# Fitting a helical minibinder to a DUF4251 domain

Let us begin with the surface that the binder covered. Our target was a DUF4251 domain-containing protein from Kaistella, and the site was a face of beta strands bordered by loops, where aromatic and other hydrophobic side chains lay among polar and charged ones.

The target had this sequence: MKTLFIQFLLLFLTSCATAQKTEDLRVVHEFSFSRENLFKEVQKKAAKNPVIKDLKITLPTPAGEEQFTLVEYNVGEKRVPGFYTFRGTSEDGQKILTLTIKQKSMSGMMRYNGQNFYIEKVKSAKNKYRLYLPKPLQNQENDHVK

The starting binder, 70 residues in three helices, had this one: SELEKREADLRKAIRVMLAEFVEFSDTAEPLYKEFFSDMKDYAKLGGVSDEAMEKIFKEEFREFMARQAQ

Modelled complex:
């Protein structure tokens, strides 16, 4: 019982860290991307293939705009229509992209040079996304400045 | 039962996504927000209630974090 509340405290600490982390996120790029068009393409390919093996998309990266070749994987036993997950690499093989595509949203993570960059929608604009680096990993902290 | 099978599938999905997300990041905030939202959508599509999903997610997250501490 108390062990569950201690583990539930991880969620609380995350919430506290969120409230305490008003520091700037490091936005590397903002870019236009049509999730709707990609979702339609994915649905069409999913109807024809048990596994989508060659989904190509072009995204900005910290090293410039690059094409990724993505392969579908299932997080559970089988594909769930409307929830598609992909993983793949850039043309140069140095960047790994994980992408989750749903009917109404898309998000992802790009690994490059030992750092994880995140892809998320910019709420104020249709078809606008950002690639950003989360805050430094040192401590959760409260304070660089008082 | 069929619900038990859908819940077992959700547990597997959570474990797979945790392994892919957390292994790349020490910060919990962006991972938790995006991951929780994704698993909530996944659970809904698989017919698992929000309440059951939330319980299962907390159990699996707790176990994952305990394993990381070893």

Every structure and every effect on binding described here was computed, not measured. Each mutant was built on the best design so far, which we will call the template, and was compared with it.

## 1. K33R

With the starting template as the baseline, K33R kept predicted affinity about level. Neither lysine nor arginine made a lasting contact with the target from this position in helix 2, so one positive charge simply replaced another. Binder L45 lost its contact with target G82 at no apparent cost, and the template stayed.

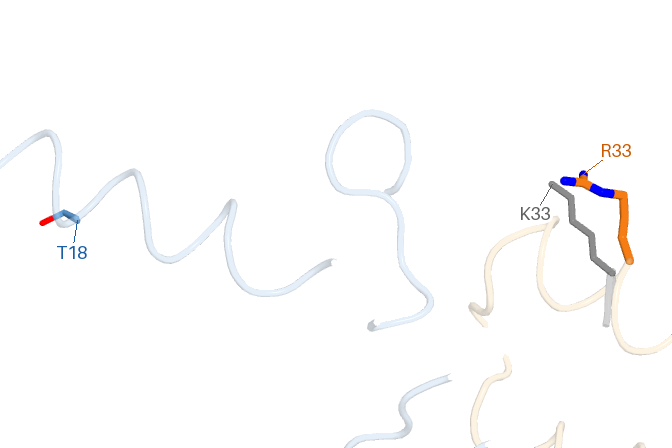
K33R is shown with target T18, the old side chain in gray, the new one in orange and the target in blue. Each close-up shows one of several predicted models, with close polar atoms joined by dashes; the text counts only contacts that most of the models share.

## 2. L45I

The modeled complex suggested that L45I left binding essentially unchanged. In helix 2, leucine had rested against target V80 and G82, whereas isoleucine reached only V80. Elsewhere, binder K12 met target E77, and binder T27 gained a hydrogen bond to target Y118 and contact with P134. These changes brought no net advantage, and leucine remained.

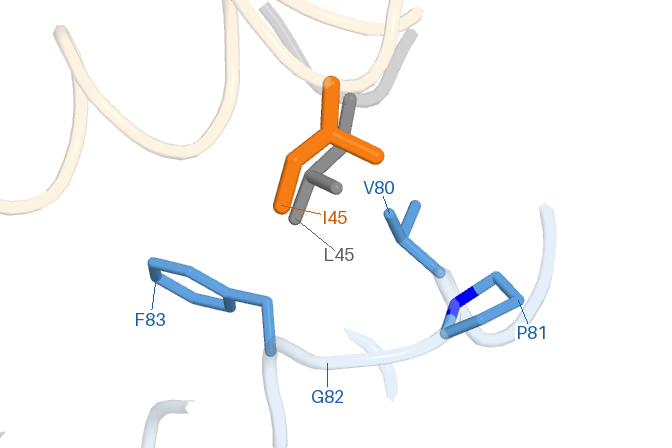
L45I is shown with target V80, P81, G82 and F83.

## 3. A13V

As a result of A13V, predicted affinity decreased. This alanine in helix 1 had sat against target V75, close enough for their backbones to form a hydrogen bond. Valine kept the packing but lost the bond.

Binder K12 also lost target G76 and its salt bridge to E77, and binder M17 left target V75, although binder F21 gained target M109. The branched side chain probably held the helix away from the target loop. The template kept alanine.

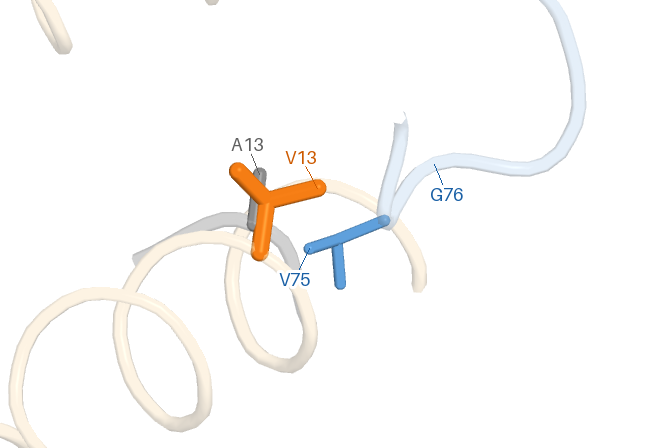
A13V is shown with target V75 and G76.

## 4. A28P

The A28P mutant was predicted to bind more strongly, and it became the template. The contacts did not tell us why, since neither residue steadily touched the target. Position 28 lay at the start of helix 2, where proline is often comfortable, and its restricted backbone may have steadied the turn into that helix.

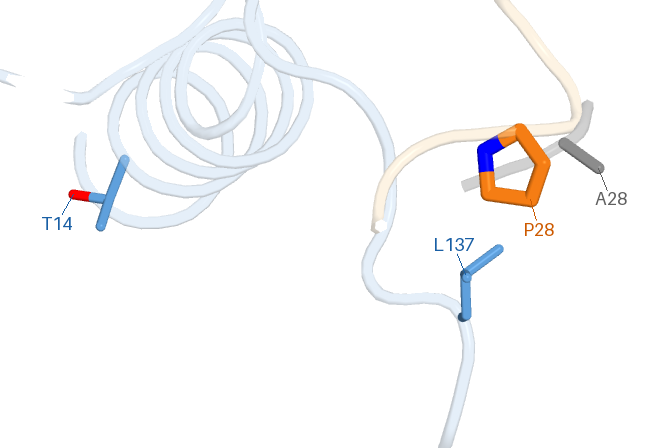
A28P is shown with target T14 and L137.

## 5. P30I

Introducing P30I into the binder left its computed affinity about the same. Near the start of helix 2, proline had only grazed target Y132 and P134, while isoleucine packed against Y118 and P134. Binder E23, F24 and F35 gained contacts too, but binder L31 lost target Y118. So new contacts did not guarantee a better design, and proline stayed.

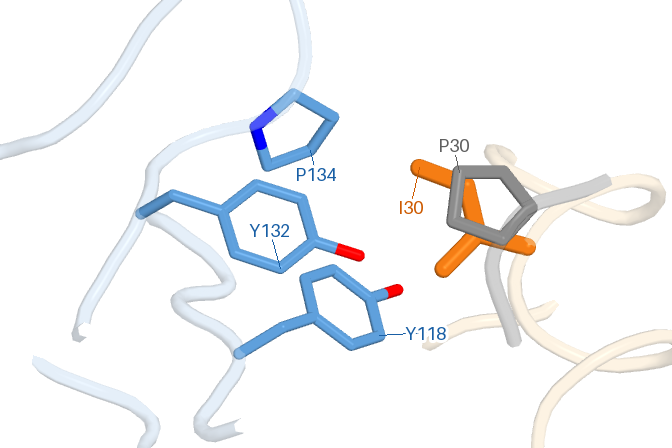
P30I is shown with target Y118, Y132 and P134.

## 6. G46I

Judged against the template, G46I improved predicted binding. Glycine, with no side chain, had made no stable contact from this part of helix 2. Isoleucine reached target V80, and the binder shifted on the target. Covering that hydrophobic loop residue plausibly helped, as might removing a flexible glycine from a helix. G46I joined A28P in the template.

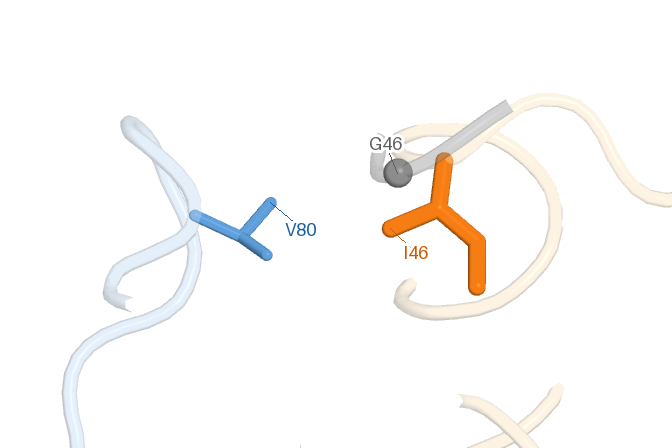
G46I is shown with target V80.

## 7. M65V

Relative to this new template, M65V kept predicted affinity at baseline. Position 65 lay in helix 3, where neither methionine nor the shorter valine consistently engaged the target. The binder moved, and its E20 lost a hydrogen bond to target T98 without evident penalty. The mutation was not carried forward.

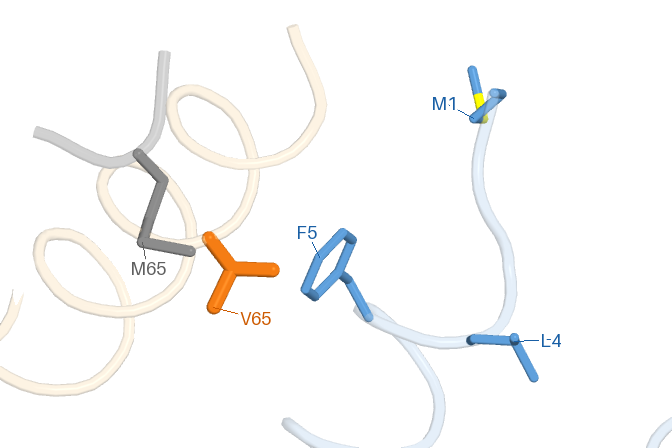
M65V is shown with target M1, L4 and F5.

## 8. E23D

In the modeled complex, E23D made no real difference to binding. From helix 1, glutamate had formed a salt bridge with target R87. Aspartate, with the same charge and less reach, found no steady partner as the binder repositioned. That bridge apparently contributed little in this template, which was left as it was.

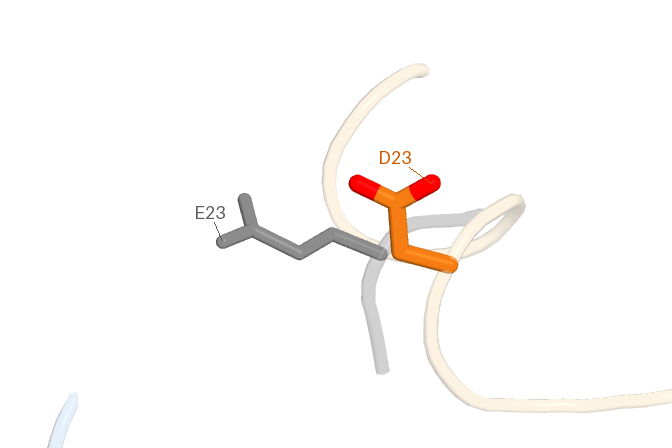
E23D is shown with the old binder laid onto the new pose and no target residue near enough to draw.

## 9. L31Y

With L31Y, computed affinity held. Both leucine and tyrosine lay against target Y118 from helix 2, so the aromatic ring found no new partner. The binder shifted, and its E20 lost the hydrogen bond to target T98. There seemed to be room for a larger residue but no reward for it, and leucine was retained.

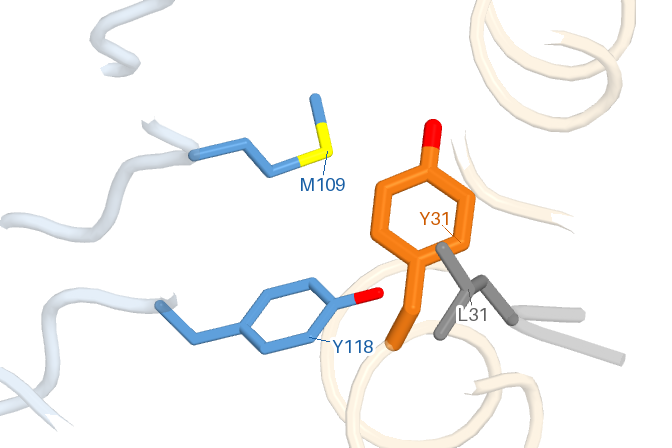
L31Y is shown with target M109 and Y118.

## 10. A13F

The A13F mutant was predicted to bind far less strongly. Phenylalanine touched target F83 as well as V75, but the backbone hydrogen bond to V75 disappeared. The displaced binder picked up hydrogen bonds elsewhere, while its E20, F21 and L31 lost their contacts with target T98, M109 and Y118, respectively.

Recall that valine had broken the same backbone bond. Together, the two mutants suggested that helix 1 needed a small residue here to approach the loop closely. Alanine stayed.

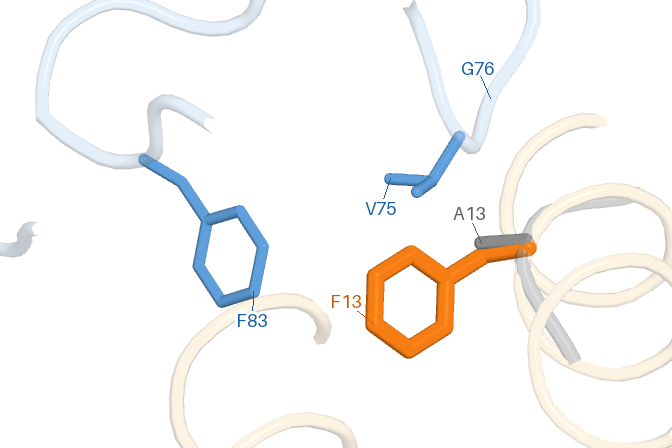
A13F is shown with target V75, G76 and F83, the old binder laid onto the new pose.

## 11. L45P

Introducing L45P sharply lowered predicted affinity. Proline still touched target V80, as leucine had, but the binder moved and its neighboring I46 lost V80. New contacts from binder F24 and S25 to target N116 and Y118 did not compensate.

Why would this position accept isoleucine and not proline? Unlike position 28, it lay well along helix 2, where proline cannot donate the backbone hydrogen bond a helix needs. It probably distorted the helix, and the mutation was dropped.

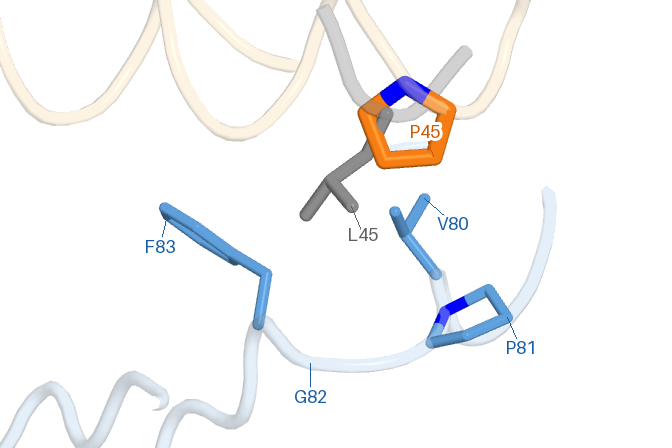
L45P is shown with target V80, P81, G82 and F83.

## 12. M65E

Against the template, M65E kept expected affinity about level. The binder's placement changed, but glutamate, like methionine, made no persistent contact from helix 3. Both a hydrophobic and a charged replacement had now been tolerated, as we might expect outside the interface. Methionine remained.

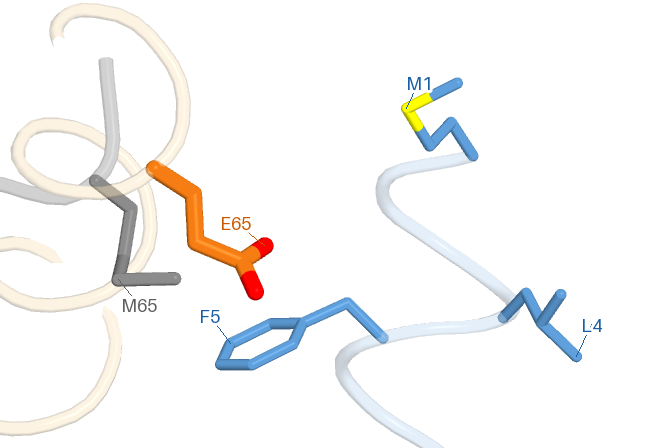
M65E is shown with target M1, L4 and F5.

## 13. Y42F

The modeled complex suggested that Y42F loosened binding. Both rings reached from helix 2 to target V75, V80 and F83, and as the binder shifted, its L31 even gained target M109. The contacts therefore did not explain the loss. The missing hydroxyl may have suited the polar groups of the nearby target loop, but that is an inference. Tyrosine was kept.

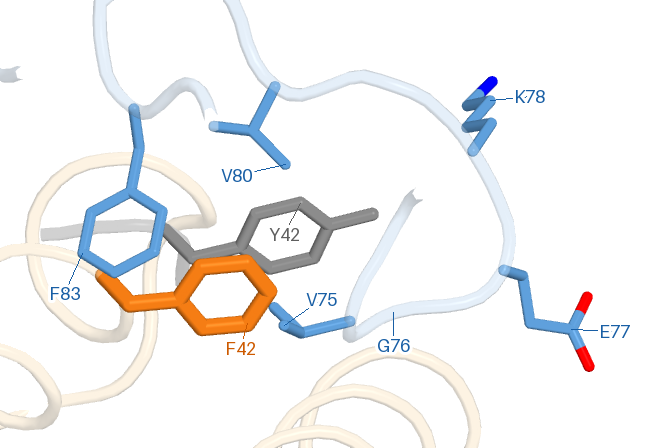
Y42F is shown with target V75, G76, E77, K78, V80 and F83.

## 14. E29D

After E29D, predicted affinity held. Glutamate, early in helix 2, had leaned on target P134. The shorter aspartate made no regular contact, and the binder settled differently. As at position 23, shortening an acidic side chain removed a contact that seemed dispensable. The template did not change.

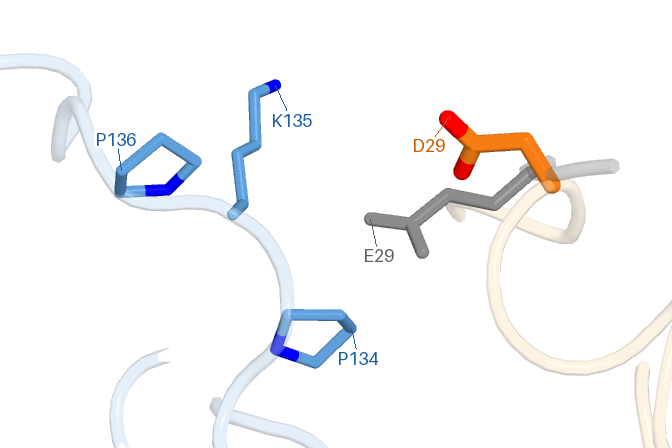
E29D is shown with target P134, K135 and P136.

## 15. D38K

The D38K mutant was predicted to bind much more weakly. From the middle of helix 2, aspartate had packed against target F83 and formed a salt bridge with K102. Lysine lost the bridge and only brushed F83. The binder moved, and its D41 stopped packing against target K102 as well. Placing a positive charge opposite that lysine likely turned attraction into repulsion. Aspartate stayed.

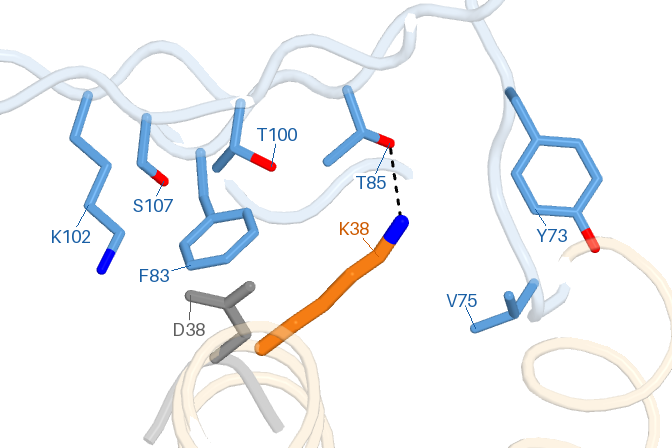
D38K is shown with target residues including F83, T100, K102 and S107.

## 16. E34I

Judged against the template, E34I greatly improved predicted binding. This glutamate in helix 2 had sat near another negative charge, target E120. Isoleucine instead packed against target M109 and Y118.

As the binder shifted, its M17 gained target F83 and T85, and its E20 gained a backbone hydrogen bond with target R87. Meanwhile, binder D9 let go of target E77, and binder K12 of target G76. The mutation probably both relieved repulsion and covered a hydrophobic patch, though one mutant could not separate those effects. E34I entered the template.

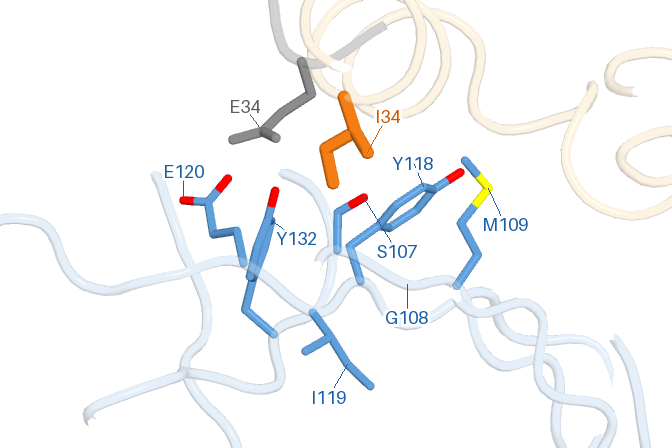
E34I is shown with target residues including S107, M109, Y118 and E120.

## 17. V16F

With that template as the baseline, V16F lowered computed affinity. Valine in helix 1 had already contacted target Y73 and V75, and phenylalanine met the same partners. Binder M17, however, lost target F83 and T85, and binder E20 lost target Y73. Binder E23, F24 and P30 gained contacts farther along, but the bulky ring seemed to cost its neighbors their fit. Valine remained.

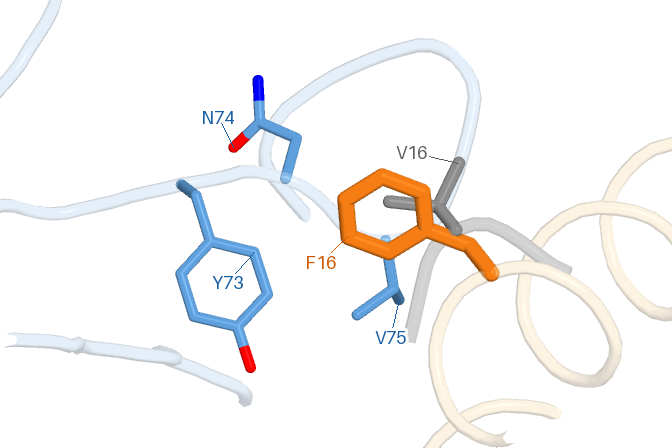
V16F is shown with target Y73, N74 and V75.

## 18. S37W

Introducing S37W left predicted affinity much as it was. Serine in helix 2 had only skimmed target K102, and tryptophan, for all its size, did no more. It apparently found no hydrophobic surface to cover, and the mutation was not kept.

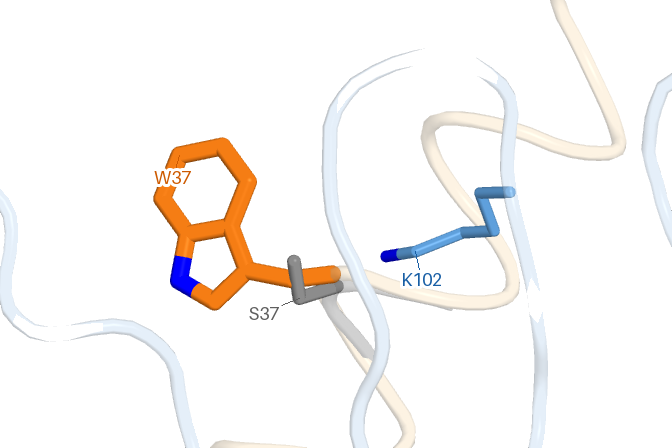
S37W is shown with target K102.

## What this target wanted from a binder

The best design carried A28P, G46I and E34I. It was predicted to bind far better than the start, and its interface was modeled with confidence.

Its sequence was: SELEKREADLRKAIRVMLAEFVEFSDTPEPLYKIFFSDMKDYAKLIGVSDEAMEKIFKEEFREFMARQAQ

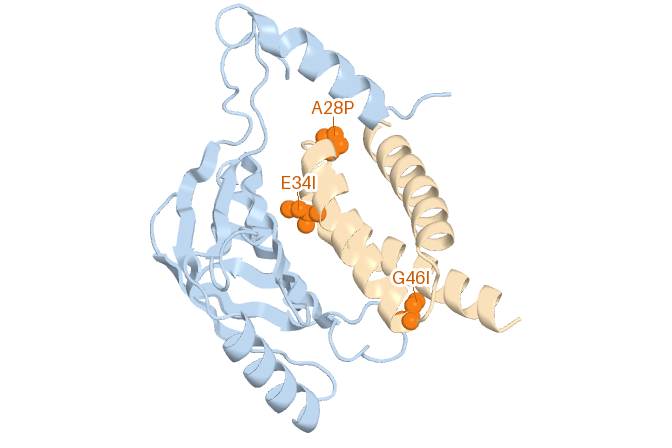
The whole final complex is shown with the target in pale blue, the binder in pale orange and the side chains of binder P28, I34 and I46 as orange spheres.

So what should we take away? The predictions favored hydrophobic side chains over two patches. Around target V75, V80 and F83 sat binder A13, V16, M17, M39, Y42, L45 and I46. Around target M109 and Y118 sat binder F21, F24, P30, L31 and I34. Of these, M17, F21, F24 and M39 were never mutated, so their roles rested on modeled contacts alone, as did the hydrogen bonds from binder D26 and T27 to target N116.

Within the binder, the predictions preferred a small alanine at 13, a compact valine at 16, tyrosine over phenylalanine at 42, leucine or isoleucine at 45, and isoleucine at 34 and 46. They also favored an acidic residue at 38, facing target K102, and proline at 28 to open helix 2. They disfavored extra bulk at 13 or 16, proline within the helix at 45, and like charges opposite target K102 or E120.